Engineer: The target is a dinitrogenase iron-molybdenum cofactor biosynthesis domain-containing protein from Bacteroidota: MTKVAIPIEKDCLSTHFGLCSHYVVFTIEKSKVVEKVKVKPDFTAIEEFPQWLIGMGVTDVVTYKINPVLIPEFIKSKINVFVGTNQIAPDLLVADYINGKLKSNEEILNS

The starting binder is a nanobody: DVQLVESGGGLVQPGGSLRLSCAASESISRFLIMAWYRQGPGEQRELVAVIVGEDTTDYADSVKGRFTISRDNAKNMVYLLMSNLRPEDTAVYYCNRQFNSPWGQGTQVTVSS

Backbone model:
Amino acid sequence: MTKVAIPIEKDCLSTHFGLCSHYVVFTIEKSKVVEKVKVKPDFTAIEEFPQWLIGMGVTDVVTYKINPVLIPEFIKSKINVFVGTNQIAPDLLVADYINGKLKSNEEILNS
Amino acid sequence: DVQLVESGGGLVQPGGSLRLSCAASESISRFLIMAWYRQGPGEQRELVAVIVGEDTTDYADSVKGRFTISRDNAKNMVYLLMSNLRPEDTAVYYCNRQFNSPWGQGTQVTVSS
């Protein structure tokens, strides 16, 4: 089972993980979206995100920018991270994910 | 498609040191997330070390203080410096970008007296 979390601002991918209005979590089974839920954390501390995502069974994060200190924690928890992806509607990002077309631009973490 | 080739493994005595190398077929400056994993006999593959950018690193608890991950973007290399090796460090070591990327052949490290 695959669960993809995407930070959202104004109906598109947020510029920053952790600084967004909410998250959408897509559940994917057999290359099909079977569930889409809107969630919002009740915390503000950056270090609480890994446990929050693990608790929801998240397997993948798709974001633009992210504080790089979070990435090792996600990888240790077997949460894949895509960064620097196009800032478009989350349904389009998930379609690219399902079709194997989603690509990271990790150079964004240098800026 | 980047190809990653691991090398530098071998037989070493407990307390010894090795440096593993990961050679990339293309520039790794575009791949800010690089990691080392290992798989011991009868075990699942586990994360050993991760580096994000030049200096954001983390390690499995079992290797903290003994292993150091580093990268040299000019040489398209990622390294794992292993110090104070123990028998439980015996494993095939793999370099990869993230867990969902294709695995190479790995390099065998055997720690035995």

How does it sit?

Analyst: Every structure and outcome here is computed, not measured. Numbering runs sequentially along each chain. The binder's CDR1 meets target I71 and the helix spanning E106 to N110. CDR2 and framework L47 cover target I71 to K76, while CDR3 reaches target K78, N80 and V81. Each design modifies the best so far, its parent.

Engineer: What does D58->E/N100->T do to binding?

Analyst: It weakens predicted binding. Binder E58 keeps the salt bridge to target K76, but T100 only grazes target N80, where asparagine packed, and binder L32 leaves target N110. Lost packing may be the cost.

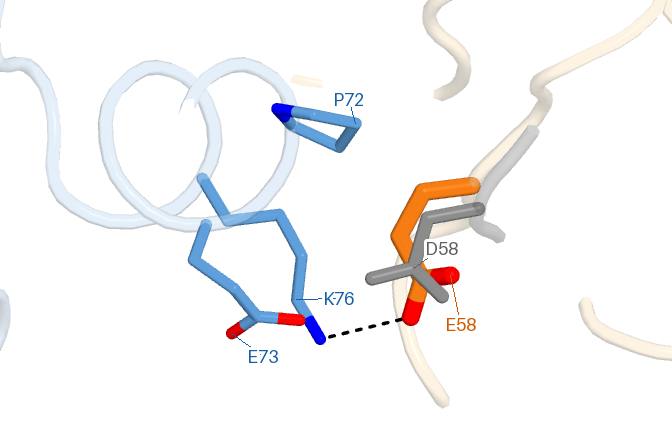
D58->E, with the old side chain gray, the new orange, and target P72, E73 and K76 blue. The close-ups each come from a single predicted structure, whose polar contacts are dashed; the text counts only contacts that most of the models share.

Engineer: Is S29->G/R97->T/Q98->H worth making?

Analyst: Probably not; binding is predicted to fall sharply. The parent's Q98 hydrogen-bonds to target V81's backbone, while its S29 and R97 make little contact. No reliable pose emerges, leaving the cause open.

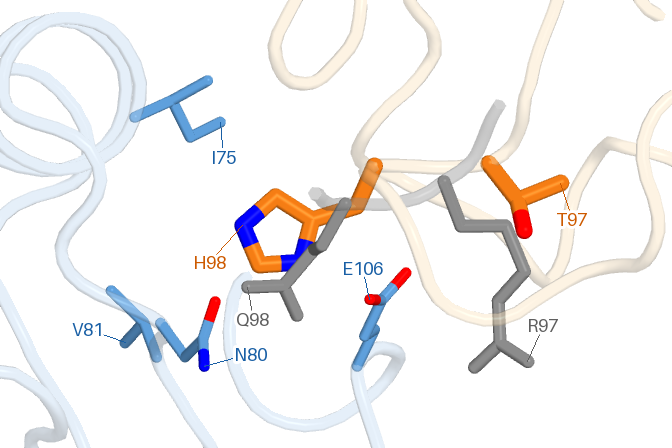
Q98->H and R97->T near target I75, N80, V81 and E106.

Engineer: Does L32->E/I33->L/T56->N bind more tightly than the parent?

Analyst: No, modelled binding is far weaker, with no dependable pose. Binder L32 packed against target L109 and N110, and I33 against target I71 and E106. Glutamate may be unwelcome beside the target's acidic E106 and E107.

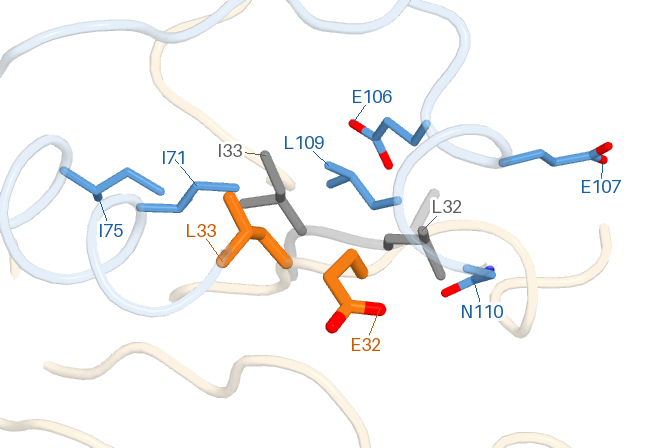
L32->E and I33->L near target I71, E106, E107 and L109.

Engineer: What does V52->G/N100->E do to affinity?

Analyst: It greatly lowers predicted affinity, and the placement becomes uncertain. Glycine removes the side chain covering target I71 and P72, while glutamate adds charge where asparagine met target N80. Either could hurt.

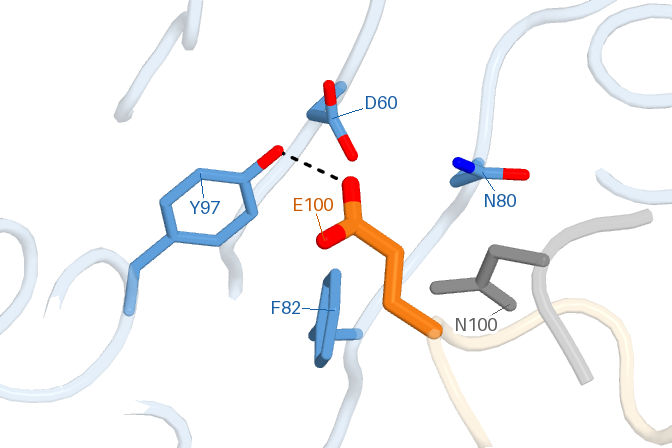
N100->E near target D60, N80 and F82.

Engineer: What happens when the binder carries R30->S/L32->G?

Analyst: Binding is predicted to improve, making this the parent. In CDR1, G32 gives up leucine's packing but keeps the backbone hydrogen bond to target E106. S30 rests on target E107, which arginine only brushed. Binder S29 gains a backbone bond to target N110, and V52 reaches target P68 and L109, suggesting the loops settle differently.

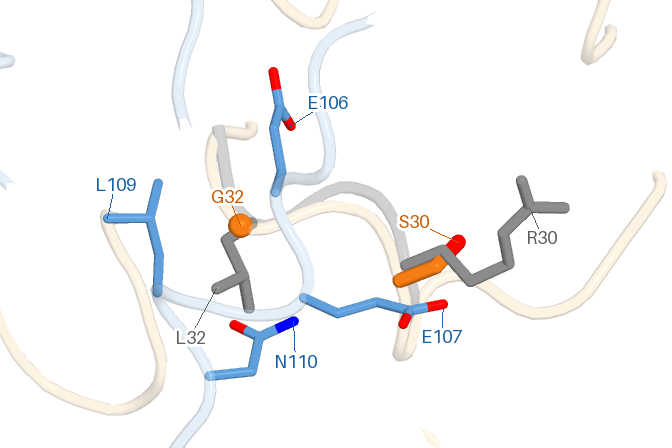
L32->G and R30->S beside target E106, E107, L109 and N110.

Engineer: In which direction does I28->L/S30->W/I33->W push binding?

Analyst: Steeply downward, by prediction. Binder L28 stays off the target, and W30 loses serine's packing against target E107. W33 reaches further, to target I75, V81 and V83, but binder Y59 loses its backbone bond to target K76. The added bulk may displace CDR2.

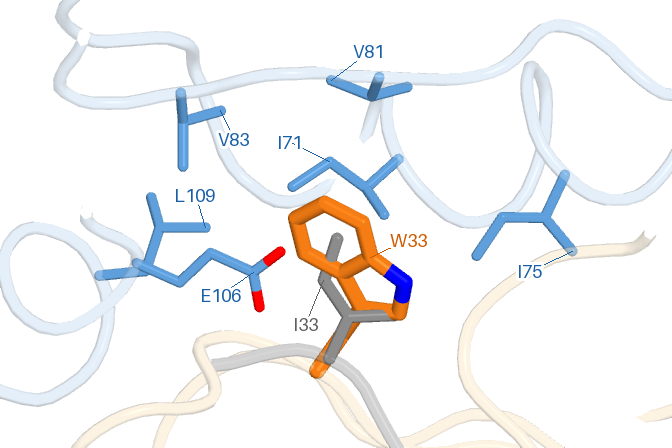
I33->W among target I71, I75, V81, V83 and L109.

Engineer: What does V52->A/D58->R/Q98->K do to binding?

Analyst: It weakens computed binding severely, leaving no trustworthy pose. Alanine shrinks a hydrophobic contact, arginine replaces the acid paired with target K76, and lysine replaces the glutamine bonded to target V81. Each is a plausible cause.

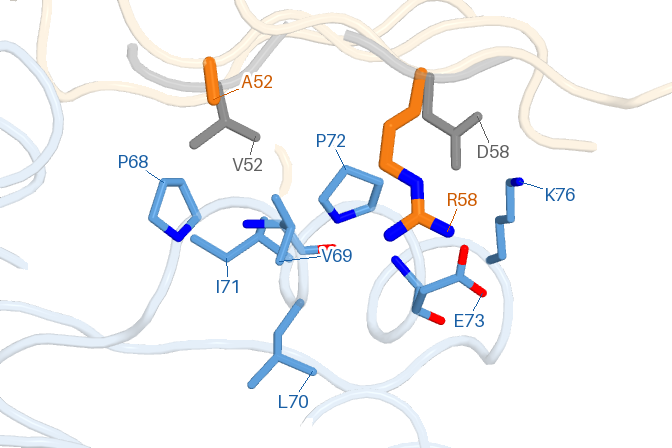
V52->A and D58->R laid onto the parent's pose, near target I71, P72, E73 and K76.

Engineer: Is F31->G/R97->Q worthwhile?

Analyst: Probably not; a large drop is predicted. Binder G31 gains a backbone bond to target N110, but the parent's R97 salt bridge to target E106 disappears, as do the G32 bond and I33 packing there. Arginine may help hold that glutamate against CDR1.

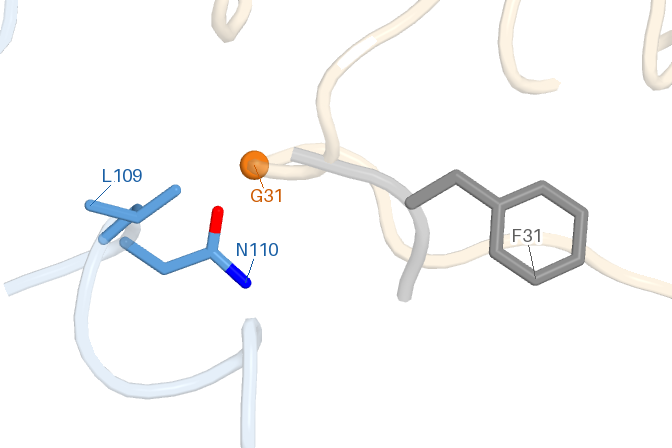
F31->G near target L109 and N110, with the parent laid onto the new pose.

Engineer: Does S30->H/I33->M bind more tightly?

Analyst: No, predicted binding is much weaker. Binder H30 still meets target E107, but M33 keeps only target I71, losing L109 and E106, backbone bond included. Isoleucine's branched shape probably fits better than flexible methionine.

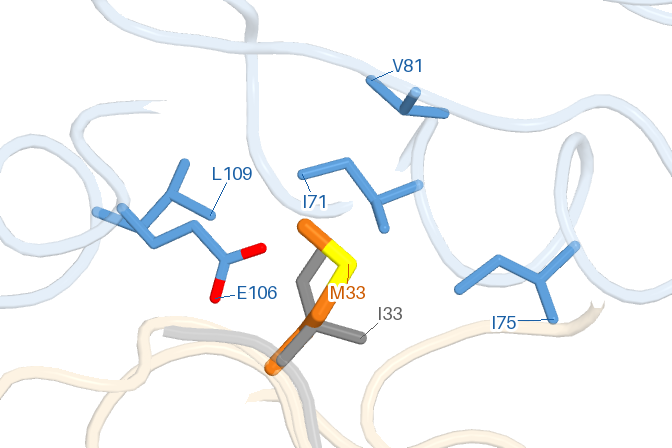
I33->M near target I71, E106 and L109.

Engineer: What does F31->I/T56->I/F99->R do to affinity?

Analyst: It raises predicted affinity, and this becomes the parent. In CDR2, I56 adds target P72 to P68 and V69, a nonpolar patch that should suit isoleucine. Binder I31 gains a backbone bond to target N110, and R99 bonds to target K78's backbone. Binder I33, V50 and Q98 also close onto target I75. No single substitution can take the credit.

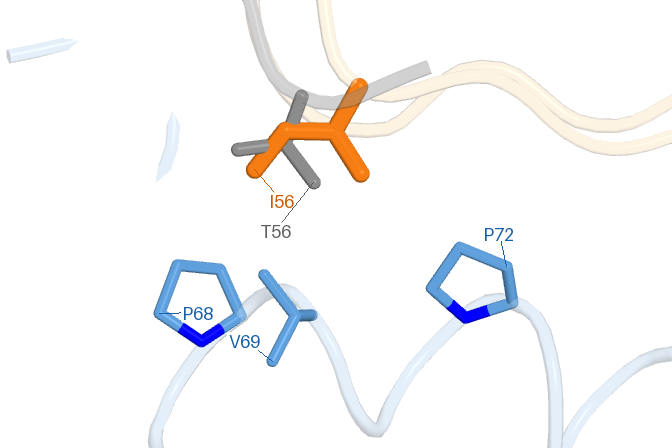
T56->I against target P68, V69 and P72.

Engineer: What happens with G32->R/Y59->F?

Analyst: Binding is expected to stay level, so the parent stays. Binder R32 packs along target E106, L109 and N110 and bonds to N110, but S29 and I31 lose their backbone bonds there, perhaps cancelling the gain. Binder F59 keeps the backbone bond to target K76.

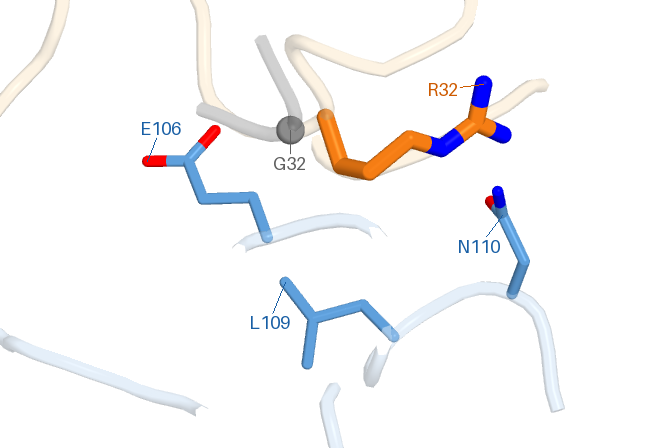
G32->R beside target E106, L109 and N110.

Engineer: Which way does I31->L/Y59->K/Q98->Y push binding?

Analyst: Far downward in the prediction, with no convincing pose. The parent's Q98 lies against target I75 and N80 and bonds to V81 and E106. A tyrosine ring may not fit there, though the other substitutions could contribute.

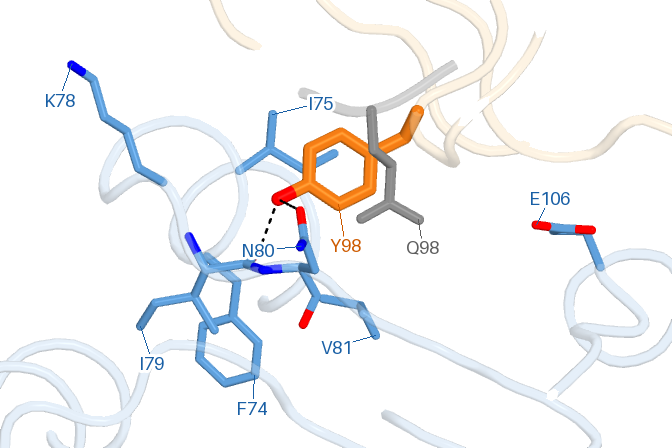
Q98->Y near target I75, N80, V81 and E106.

Engineer: What does G32->Y/Q98->I do to binding?

Analyst: It greatly weakens modelled binding. Binder Y32 gains packing much as arginine did, but I98 retains only target I75. Its side chain cannot form glutamine's hydrogen bonds, which is the likelier problem.

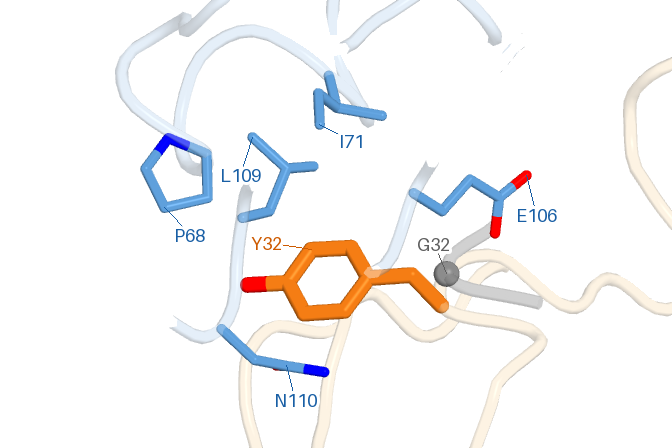
G32->Y beside target E106, L109 and N110.

Engineer: Is I31->Q/I33->Y worth making?

Analyst: Probably not; a steep fall is predicted. Binder Q31 loses the backbone bond to target N110. Y33 bonds to target N80 but abandons E106 and L109. As with tryptophan, CDR2 contacts slip, suggesting a ring is too large here.

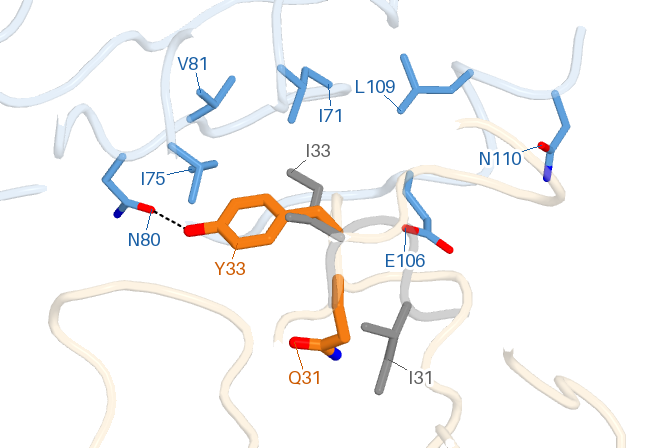
I33->Y and I31->Q near target I71, N80, E106 and N110.

Engineer: Does S30->D/I31->T bind more tightly?

Analyst: No, computed binding is weaker. Binder D30 puts negative charge beside target E107, probably repelling it, and binder positions 29 and 31 lose their backbone bonds to target N110.

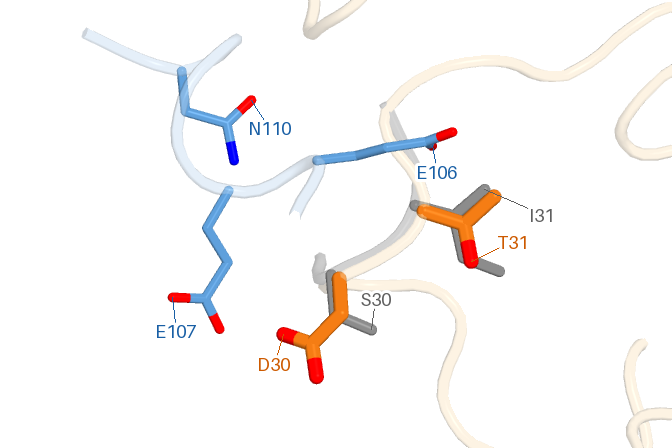
S30->D and I31->T near target E106, E107 and N110.

Engineer: What does V50->H/Y59->R do to affinity?

Analyst: It lowers predicted affinity sharply, and the pose is unresolved. Binder V50 sat on target P72 and I75, a nonpolar surface that may reject the larger, more polar histidine. Arginine might also repel target K76.

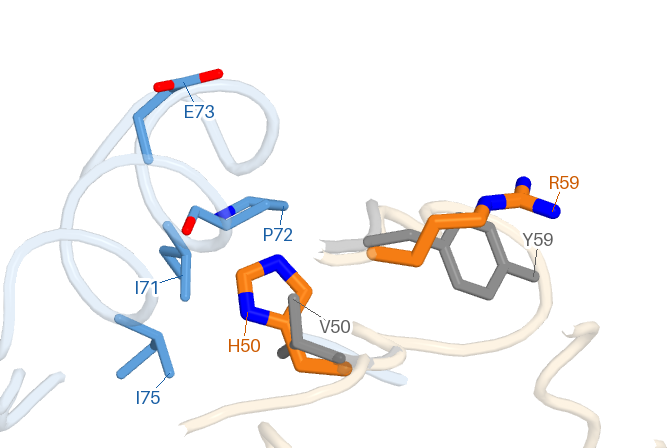
V50->H and Y59->R laid onto the parent's pose, near target P72, E73 and I75.

Engineer: What happens with G32->M/N100->W?

Analyst: Predicted binding improves, giving a new parent. Binder M32 keeps the backbone bond to target E106 and packs along E106, L109 and N110. W100 extends from target N80 onto aromatic F82. Together they apparently outweigh the lost backbone bonds from binder S29 and I31.

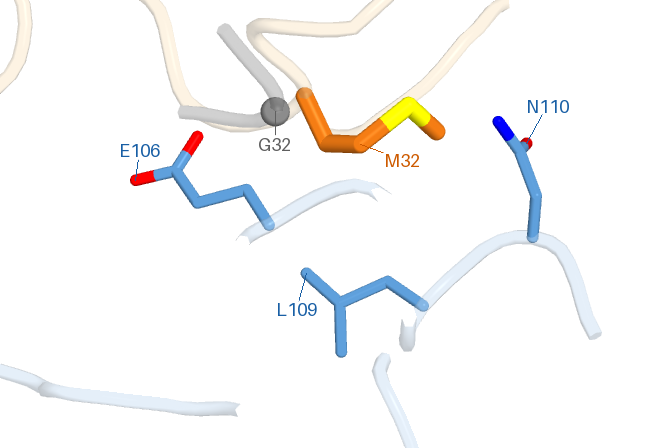
G32->M against target E106, L109 and N110.

Engineer: In which direction does I33->V/D58->E push binding?

Analyst: Downward, by prediction. The shorter binder V33 no longer reaches target I75 or L109. E58 keeps aspartate's contacts, so lost packing seems the likelier cause, although both designs carrying E58 fare worse.

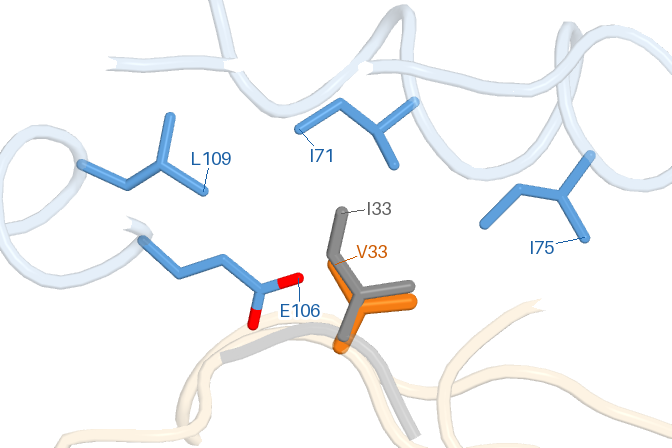
I33->V near target I71, I75, E106 and L109.

Engineer: Which design is best overall?

Analyst: The one carrying R30->S/F31->I/L32->M/T56->I/F99->R/N100->W, confidently posed and predicted to bind far better than the start: DVQLVESGGGLVQPGGSLRLSCAASESISSIMIMAWYRQGPGEQRELVAVIVGEDITDYADSVKGRFTISRDNAKNMVYLLMSNLRPEDTAVYYCNRQRWSPWGQGTQVTVSS

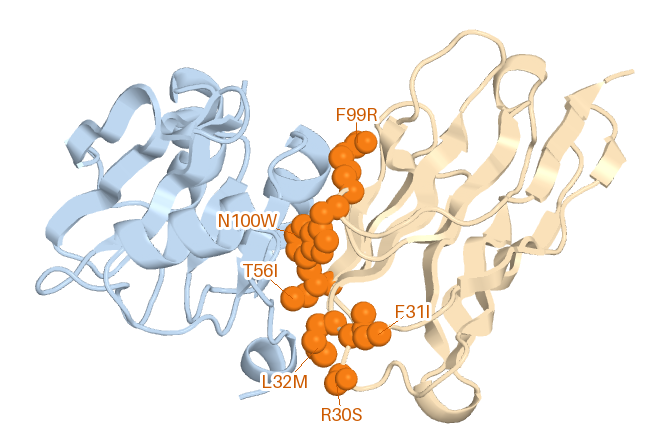
The final complex, target pale blue and binder pale orange, with substituted side chains as orange spheres.

Engineer: What does this target want from a binder?

Analyst: The predictions favor aliphatic side chains on its nonpolar helical surface: binder I33 among target I71, I75 and L109, and binder V50, V52 and I56 around target P72. They favor polar anchors too, with binder Q98 bonding to target V81's backbone, D58 pairing with target K76, and R97 retained near target E106. Binder position 32 tolerates varied sizes, and methionine there does best alongside W100 on target F82.

They disfavor reshaping binder I33, shrinking V52, replacing Q98, and placing acids near target E106 and E107. Because the substitutions come in groups, each of these preferences remains an inference.